Antibody edits against a cupin domain protein

The target is a cupin type-2 domain-containing protein from Xylariales, possibly a single domain of it: MDITIDENEPEDSVDRYAMDTYVSGEEQLFIPPHWHKNHAEYLTVLEGRMEVSLDGQKVIVEAGDPPVLVARRVVHSIKSFEGERLVFRERPDPAGLYKAL

The starting antibody Fv, with its heavy chain (HC) and light chain (LC) each numbered sequentially: VH: DVQLQESGPSLVKPSQTLSLTCSVTGDSDTRPFWSWIRKFPGNRLEYMGYVVRNGLSVYNPSLKSRISITRDTSKNQYYLDLNSVTTEDTATYYCANGPARYWGQGTLVTVSA VL: DIVLTQSPATLSVTPGNSVSLSCRASQSIGNFVHWYQQKSHESPRLLIKAANEPMSGIPSRFSGSGSGTDFTLSINSVETEDFGMYFCQQVLGPNTTFGGGTKLEIK

Backbone model:
Amino acid sequence: MDITIDENEPEDSVDRYAMDTYVSGEEQLFIPPHWHKNHAEYLTVLEGRMEVSLDGQKVIVEAGDPPVLVARRVVHSIKSFEGERLVFRERPDPAGLYKAL
Amino acid sequence: DVQLQESGPSLVKPSQTLSLTCSVTGDSDTRPFWSWIRKFPGNRLEYMGYVVRNGLSVYNPSLKSRISITRDTSKNQYYLDLNSVTTEDTATYYCANGPARYWGQGTLVTVSA
Amino acid sequence: DIVLTQSPATLSVTPGNSVSLSCRASQSIGNFVHWYQQKSHESPRLLIKAANEPMSGIPSRFSGSGSGTDFTLSINSVETEDFGMYFCQQVLGPNTTFGGGTKLEIK
Repeated sequence: MDITIDENEPEDSVDRYAMDTYVSGEEQLFIPPHWHKNHAEYLTVLEGRMEVSLDGQKVIVEAGDPPVLVARRVVHSIKSFEGERLVFRERPDPAGLYKAL
Repeated sequence: DVQLQESGPSLVKPSQTLSLTCSVTGDSDTRPFWSWIRKFPGNRLEYMGYVVRNGLSVYNPSLKSRISITRDTSKNQYYLDLNSVTTEDTATYYCANGPARYWGQGTLVTVSA
Repeated sequence: DIVLTQSPATLSVTPGNSVSLSCRASQSIGNFVHWYQQKSHESPRLLIKAANEPMSGIPSRFSGSGSGTDFTLSINSVETEDFGMYFCQQVLGPNTTFGGGTKLEIK
């Protein structure tokens, strides 16, 4: 997991903080269902694809697709695919540093 | 191939809701993201947001208090509602699919008293 | 928002000559840039995805290059049907944004 800060963005800008998660494909990533009270998240696939579940509704997101918004209090989970590399980016709204989905 | 067609009014009064329909024919090799994009006078493009087949919608933060993008799966149609319009919402409105591989022909909407 | 700055705003060219159109991002966006062409009275057309992947059916004279913050759309031997507007779009940031466009016109 790598954290990026664009110091040229205002401190409250959703564009200021990003966290990247790298999955080699040797193991399958599963982030179990959970939710966040105080922030939303934008999820962007940088390489490969992943399955995102939002309140039980599933969508496959690939590199090149638009960012997916996880609104506050929306139950969500993330799965990678066995044998496939995945890199995805998270950006919290309001801006800040977060280490867990 | 996929074809998209916008329909709706060409003239809307300030403070009203702008409502547009995107009708889709064909459905081969498409991404699940059905979006609205508008082009202002002066050639500035703005991504407004999208809806996914299962009803998930994601909106441009600058519009999120006024915008709704929805779908009717039985009609193969997608909708844009933009509330409380002003003259600054005058633009050509396009529906599009995916990383905007498929575009409708566009419809000019003028907001004028 | 991630700002895309396209330059030049207008580019005049004689058919047969080659041109390069610039798109610069306010922060690194990897290769998450798409290029569109929009001719008069037409909808935009996706030319190049992911900085350098031409879409099926796009003439071979179009190519894209760059990564990070600096991206280029190149048109070798411009043809008369190539005149129009060209836009770049970033798809990395939470708010997907477009550049201001470059108008390609006959000299």

All structures here are computed, and every change in binding is a prediction rather than a measurement.

The first mutant changes HC arginine 31 to alanine and HC phenylalanine 33 to leucine, and predicted binding is greatly reduced. In the starting design, which serves as the template, these CDR-H1 residues share one stretch of the target. HC Arg31 forms salt bridges with Glu62 and Asp65 and hydrogen-bonds to the Ile60 backbone, while HC Phe33 rests on Asp65, Pro66 and Val68. The mutant cannot be placed reliably, and losing the charge, the ring or both could be responsible.

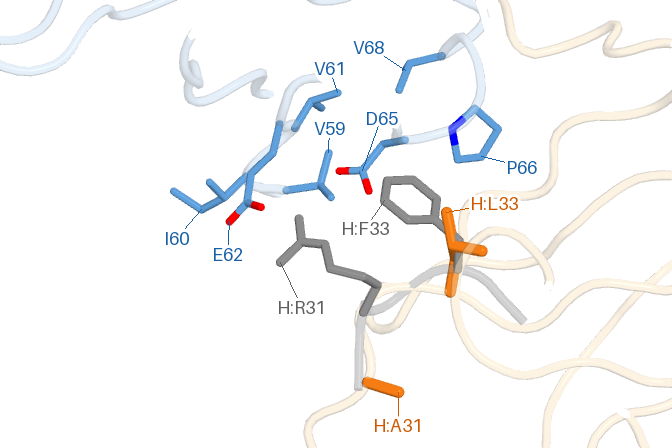
HC arginine 31 to alanine and phenylalanine 33 to leucine, overlaid on the template's pose near target Glu62, Asp65 and Pro66, with old side chains gray, new ones orange and target residues blue. Here and below, any dashes link polar atoms that lie close in one sampled model; the text counts only contacts that most of the models share.

With HC phenylalanine 33 to arginine and HC valine 58 to threonine, the modelled interaction gets much weaker. Again the pose is uncertain. Both edits put polar groups where nonpolar ones met the target, at Pro66 and Val68 for the ring and at Leu69 for the CDR-H2 valine, which probably suits those surfaces poorly.

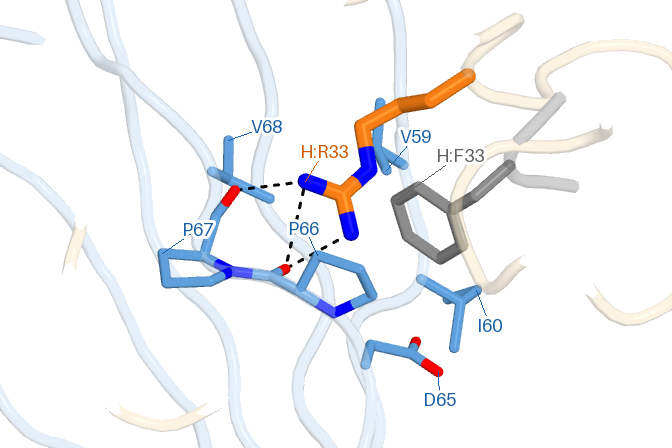
HC phenylalanine 33 to arginine, with target Asp65, Pro66 and Val68.

Pairing HC arginine 31 to tryptophan with LC phenylalanine 32 to tyrosine makes predicted binding far weaker. No dependable pose emerges. Tryptophan cannot replace the salt bridges to target Glu62 and Asp65, and this seems a bigger disturbance than adding a hydroxyl to the CDR-L1 ring that lies against target Leu46.

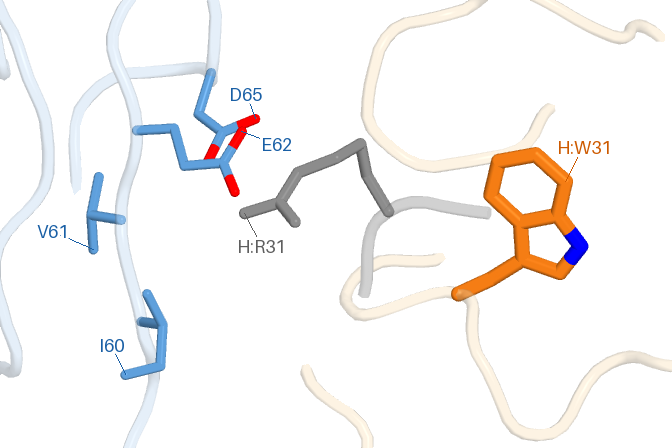
HC arginine 31 to tryptophan, overlaid on the template's pose beside target Ile60, Glu62 and Asp65.

The next mutant carries HC asparagine 54 to threonine and LC glycine 93 to methionine, and predicted binding is sharply reduced. In the template, HC Asn54 in CDR-H2 meets target Gln57, and LC Gly93 in CDR-L3 only grazes Pro67. Methionine may crowd the site or restrict the loop, but without a trustworthy pose the cause is unclear.

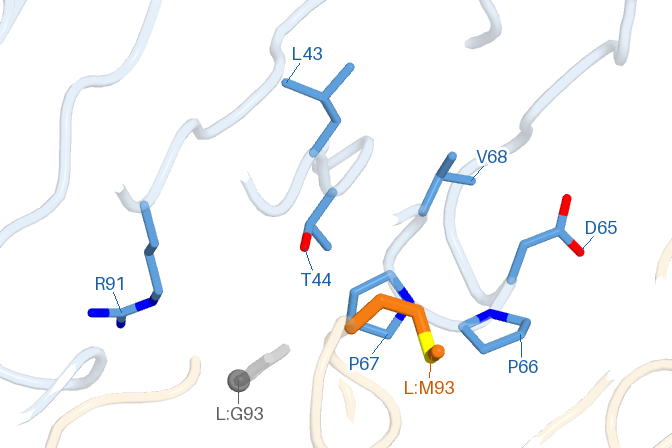
LC glycine 93 to methionine, overlaid on the template's pose near target Pro67 and Arg91.

When HC arginine 53 to leucine is combined with LC glutamate 53 to threonine, predicted binding is improved. HC Arg53 had no lasting contact, whereas leucine settles against target Leu54 and Gln57, plausibly extending the nonpolar face of CDR-H2. LC position 53, in CDR-L2, has no stable contact in either form, though an indirect effect is possible. This mutant becomes the template.

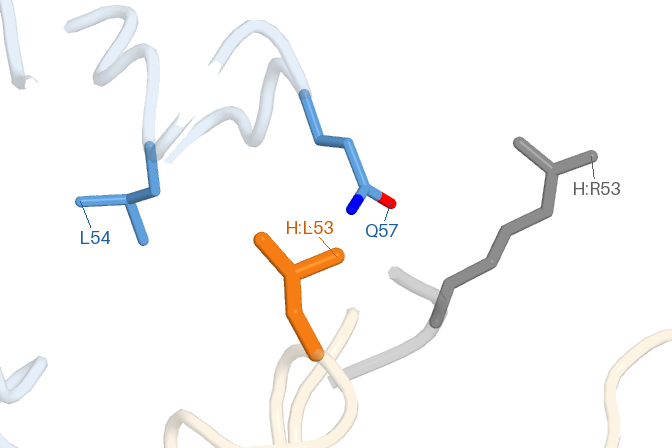
HC arginine 53 to leucine, with the old binder overlaid on the new pose beside target Leu54 and Gln57.

HC leucine 56 to aspartate with LC phenylalanine 32 to tyrosine gives weaker predicted binding. The tyrosine stays on target Leu46 and adds hydrogen bonds to the Leu46 and Glu47 backbone. The aspartate gives up leucine's contact with target Leu54 and merely brushes Leu69, although HC Asn54 now reaches Leu54. A charge on this hydrophobic patch is the likelier cost, and the template stays.

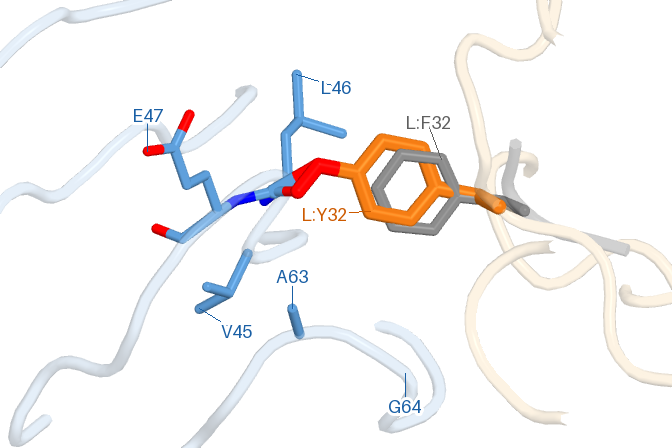
LC phenylalanine 32 to tyrosine, with target Leu46 and Glu47.

With HC glycine 98 to serine and LC proline 94 to isoleucine, the modelled interaction gets stronger. The serine gives this CDR-H3 position a contact with target Pro66. The isoleucine keeps proline's contacts with Val14, Tyr42 and Arg91, adds Asp15 and Pro67, and hydrogen-bonds through its backbone to Asp15, plausibly using the amide hydrogen that proline lacks. Elsewhere, LC Lys49 gains a salt bridge to target Glu62, while LC Asp1 loses both a hydrogen bond and a like-charge approach to Asp15. Either edit could be responsible, and both enter the template.

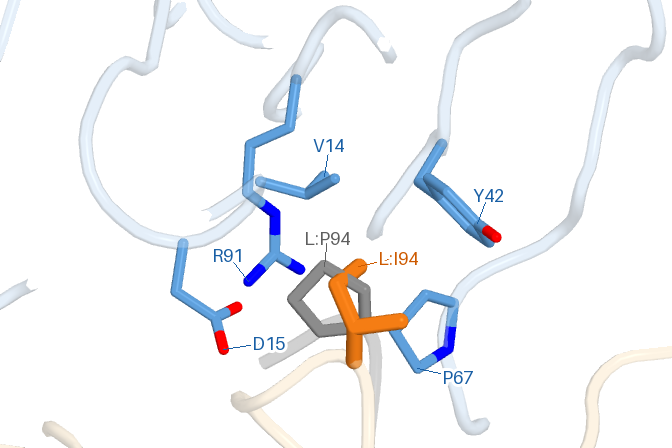
LC proline 94 to isoleucine, with target Val14, Asp15, Tyr42, Pro67 and Arg91.

Predicted binding for HC arginine 31 to asparagine plus HC valine 52 to tyrosine is much weaker. Tyrosine lies against target Leu54, Val59 and Val68, where valine made only glancing contact, but HC Leu56 loses its hold on Leu54. Asparagine, short and neutral, keeps none of arginine's bonds to Ile60, Glu62 and Asp65, which probably outweighs any added packing.

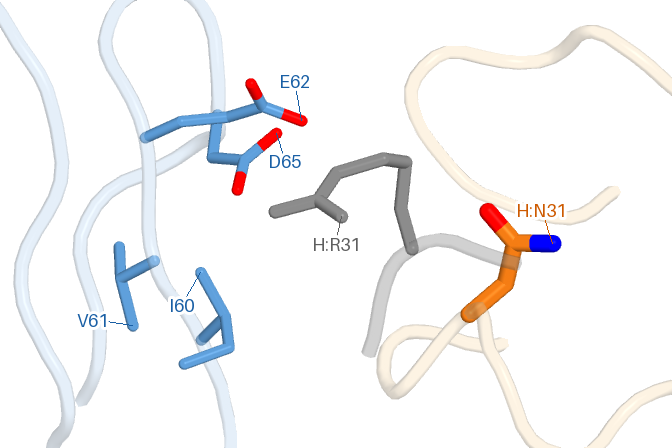
HC arginine 31 to asparagine, with target Ile60, Glu62 and Asp65.

Combining HC arginine 31 to asparagine with LC isoleucine 94 to lysine leaves predicted binding greatly reduced. The asparagine only skims target Lys58 and Val59, although HC Arg101 picks up a salt bridge to Glu62. The lysine retains Val14 and Tyr42 but loses Asp15, Pro67 and Arg91, and its charge may be unwelcome near that target arginine. Every replacement of HC Arg31 so far accompanies a large loss, which implicates it even though it never changes alone.

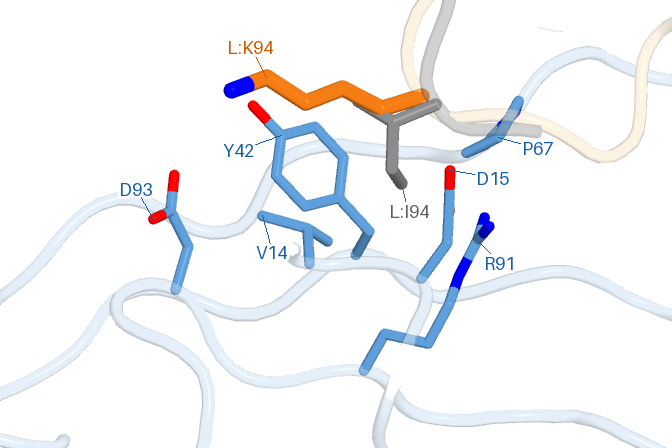
LC isoleucine 94 to lysine, with target Val14, Asp15, Tyr42, Pro67 and Arg91.

For HC alanine 100 to glycine and LC phenylalanine 32 to leucine, predicted binding is stronger. HC position 100, in CDR-H3, has no persistent contact before or after. At LC position 32, the ring lay on target Val45, Leu46 and Gly64, and the leucine sits on Ala63 instead, while HC Tyr50 gains packing against Pro67. The contacts do not clearly explain the gain, though the smaller residues may let the antibody seat better. Both edits are carried into the template.

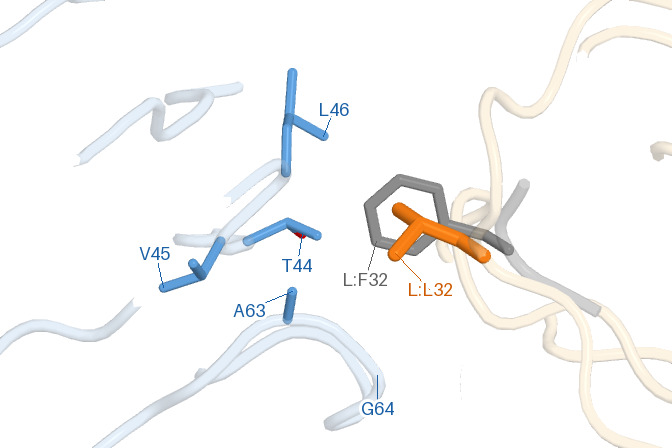
LC phenylalanine 32 to leucine, with target Val45, Leu46, Ala63 and Gly64.

The modelled interaction for LC leucine 92 to phenylalanine and LC glycine 93 to glutamate is weaker. Phenylalanine keeps the backbone hydrogen bond to target Arg91 and adds packing on Leu46 and Arg89. Glutamate, however, brings a negative charge close to target Asp6, Glu9 and Asp15, and LC Ile94 loses its packing on Asp15. Repulsion from this acidic cluster may contribute.

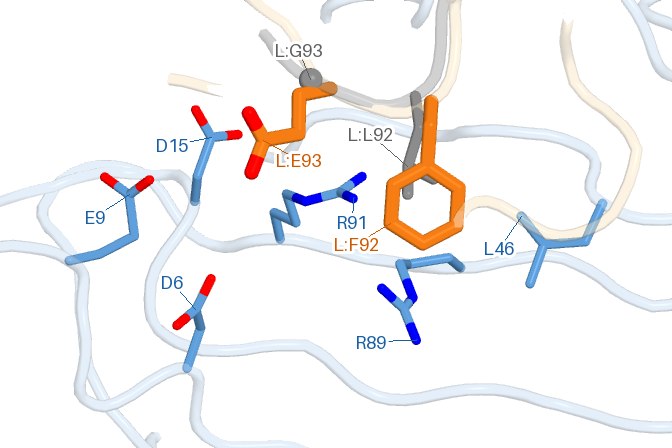
LC leucine 92 to phenylalanine and glycine 93 to glutamate, with target Asp6, Glu9, Asp15, Leu46, Arg89 and Arg91.

A mutant with LC valine 91 to threonine and LC isoleucine 94 to proline shows reduced predicted binding. Valine fits against target Gly64 and Asp65, which the more polar threonine touches only lightly. Restoring proline gives up Pro67 and Asp15, including the backbone hydrogen bond. This supports a role for isoleucine, though the threonine may share the cost.

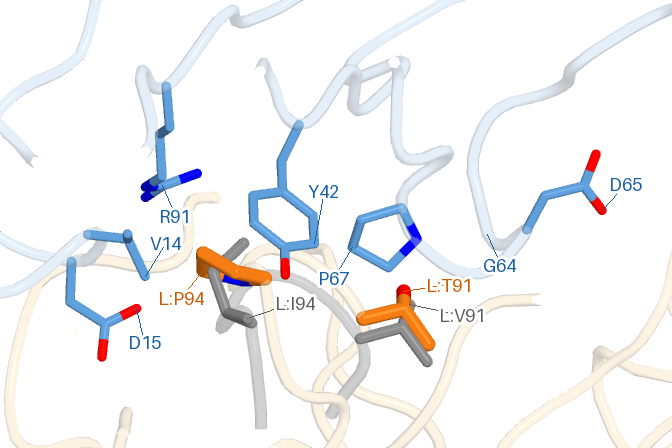
LC valine 91 to threonine and isoleucine 94 to proline, with target Asp15, Gly64, Asp65 and Pro67.

With HC phenylalanine 33 to tyrosine and LC glycine 93 to arginine, the modelled interaction gets weaker. Tyrosine preserves the ring's contacts with target Asp65, Pro66 and Val68, and arginine forms salt bridges with Asp6 and Glu9, yet LC Ile94 slips off Val14. Neutral, acidic and basic replacements of LC Gly93 have now all accompanied losses. Glycine's size or flexibility may therefore matter more than charge, although a cost from the tyrosine hydroxyl cannot be excluded.

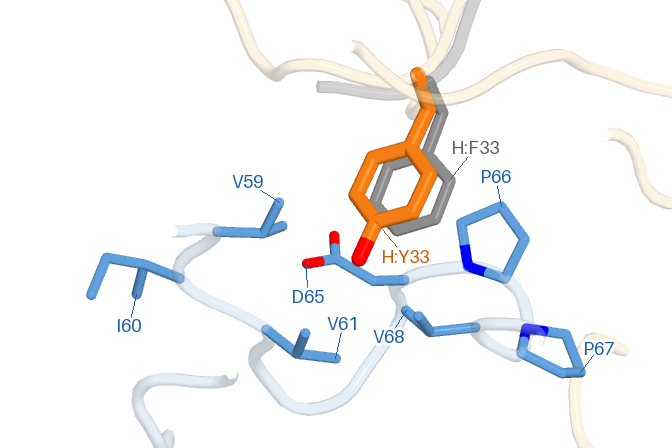
HC phenylalanine 33 to tyrosine, with target Asp65, Pro66 and Val68.

HC tyrosine 50 to tryptophan with LC leucine 32 to valine leaves predicted binding essentially unchanged. Like tyrosine, the CDR-H2 tryptophan covers target Pro66 and Pro67 and hydrogen-bonds to the Pro67 backbone. Valine trades Ala63 for faint contacts with Val45, Leu46 and Gly64. Both edits appear tolerated, unless their effects cancel, and the template is retained.

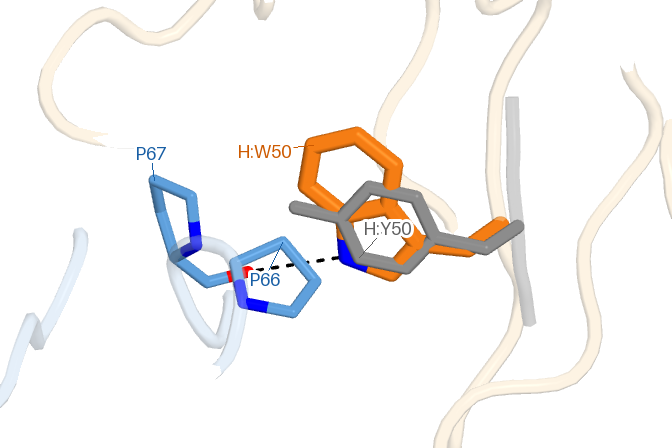
HC tyrosine 50 to tryptophan, with target Pro66 and Pro67.

Changing LC leucine 32 to tryptophan and LC histidine 34 to leucine reduces predicted binding. Tryptophan spreads over target Leu46, Ala63 and Gly64, but leucine loses histidine's packing and hydrogen bond at the Gly64 backbone. The salt bridge from LC Lys49 to Glu62 also disappears. The missing polar bonds, a shift forced by the bulky ring, or both may account for the result.

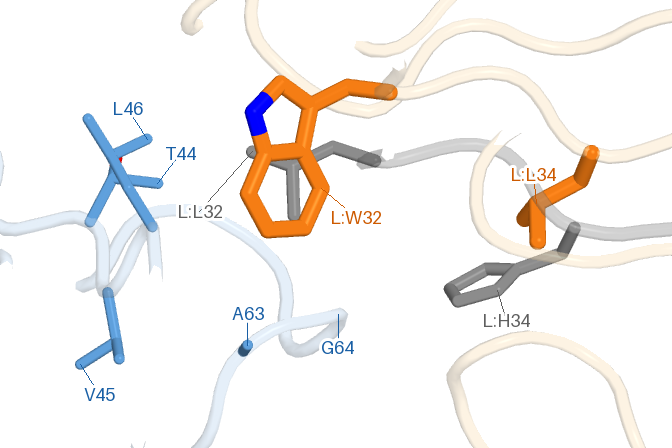
LC leucine 32 to tryptophan and histidine 34 to leucine, with target Leu46, Ala63 and Gly64.

The best design overall is the standing template: VH: DVQLQESGPSLVKPSQTLSLTCSVTGDSDTRPFWSWIRKFPGNRLEYMGYVVLNGLSVYNPSLKSRISITRDTSKNQYYLDLNSVTTEDTATYYCANSPGRYWGQGTLVTVSA VL: DIVLTQSPATLSVTPGNSVSLSCRASQSIGNLVHWYQQKSHESPRLLIKAANTPMSGIPSRFSGSGSGTDFTLSINSVETEDFGMYFCQQVLGINTTFGGGTKLEIK

It carries HC Leu53, Ser98 and Gly100 and LC Leu32, Thr53 and Ile94. Its predicted binding is far stronger than that of the starting design, and its modelled interface is confident. HC Leu53 and Ser98 are not among its main contacts, so their contribution remains uncertain.

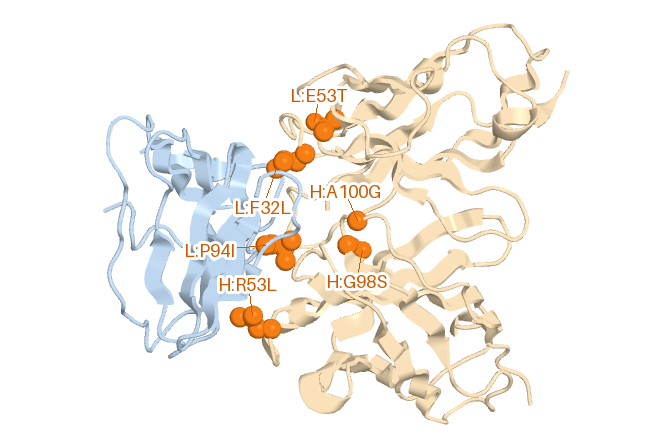
The whole final complex, with the target pale blue, the binder pale orange and side chains that differ from the start as orange spheres.

The predictions favor a binder centered on the target's stretch from Ile60 to Val68. Glu62 and Asp65 call for positive charge, above all from HC Arg31, with LC Lys49 alongside. Pro66 and Pro67 suit aromatic rings, with phenylalanine at HC 33 and tyrosine or tryptophan at HC 50. Around Ala63 and Gly64, the favored residues are a modest aliphatic side chain at LC 32, a hydrogen-bonding histidine at LC 34 and valine at LC 91. On the flanks, target Leu54 suits a nonpolar partner such as HC Leu56, and the site formed by Val14, Asp15, Tyr42 and Arg91 suits isoleucine at LC 94, with its backbone free to bond to Asp15.

Since every edit was tested in a pair, these preferences are inferences. The predictions argue against replacing HC Arg31, removing the ring at HC 33, placing charge at HC 56 or LC 94, and adding a long side chain at LC 93, even one that makes new salt bridges.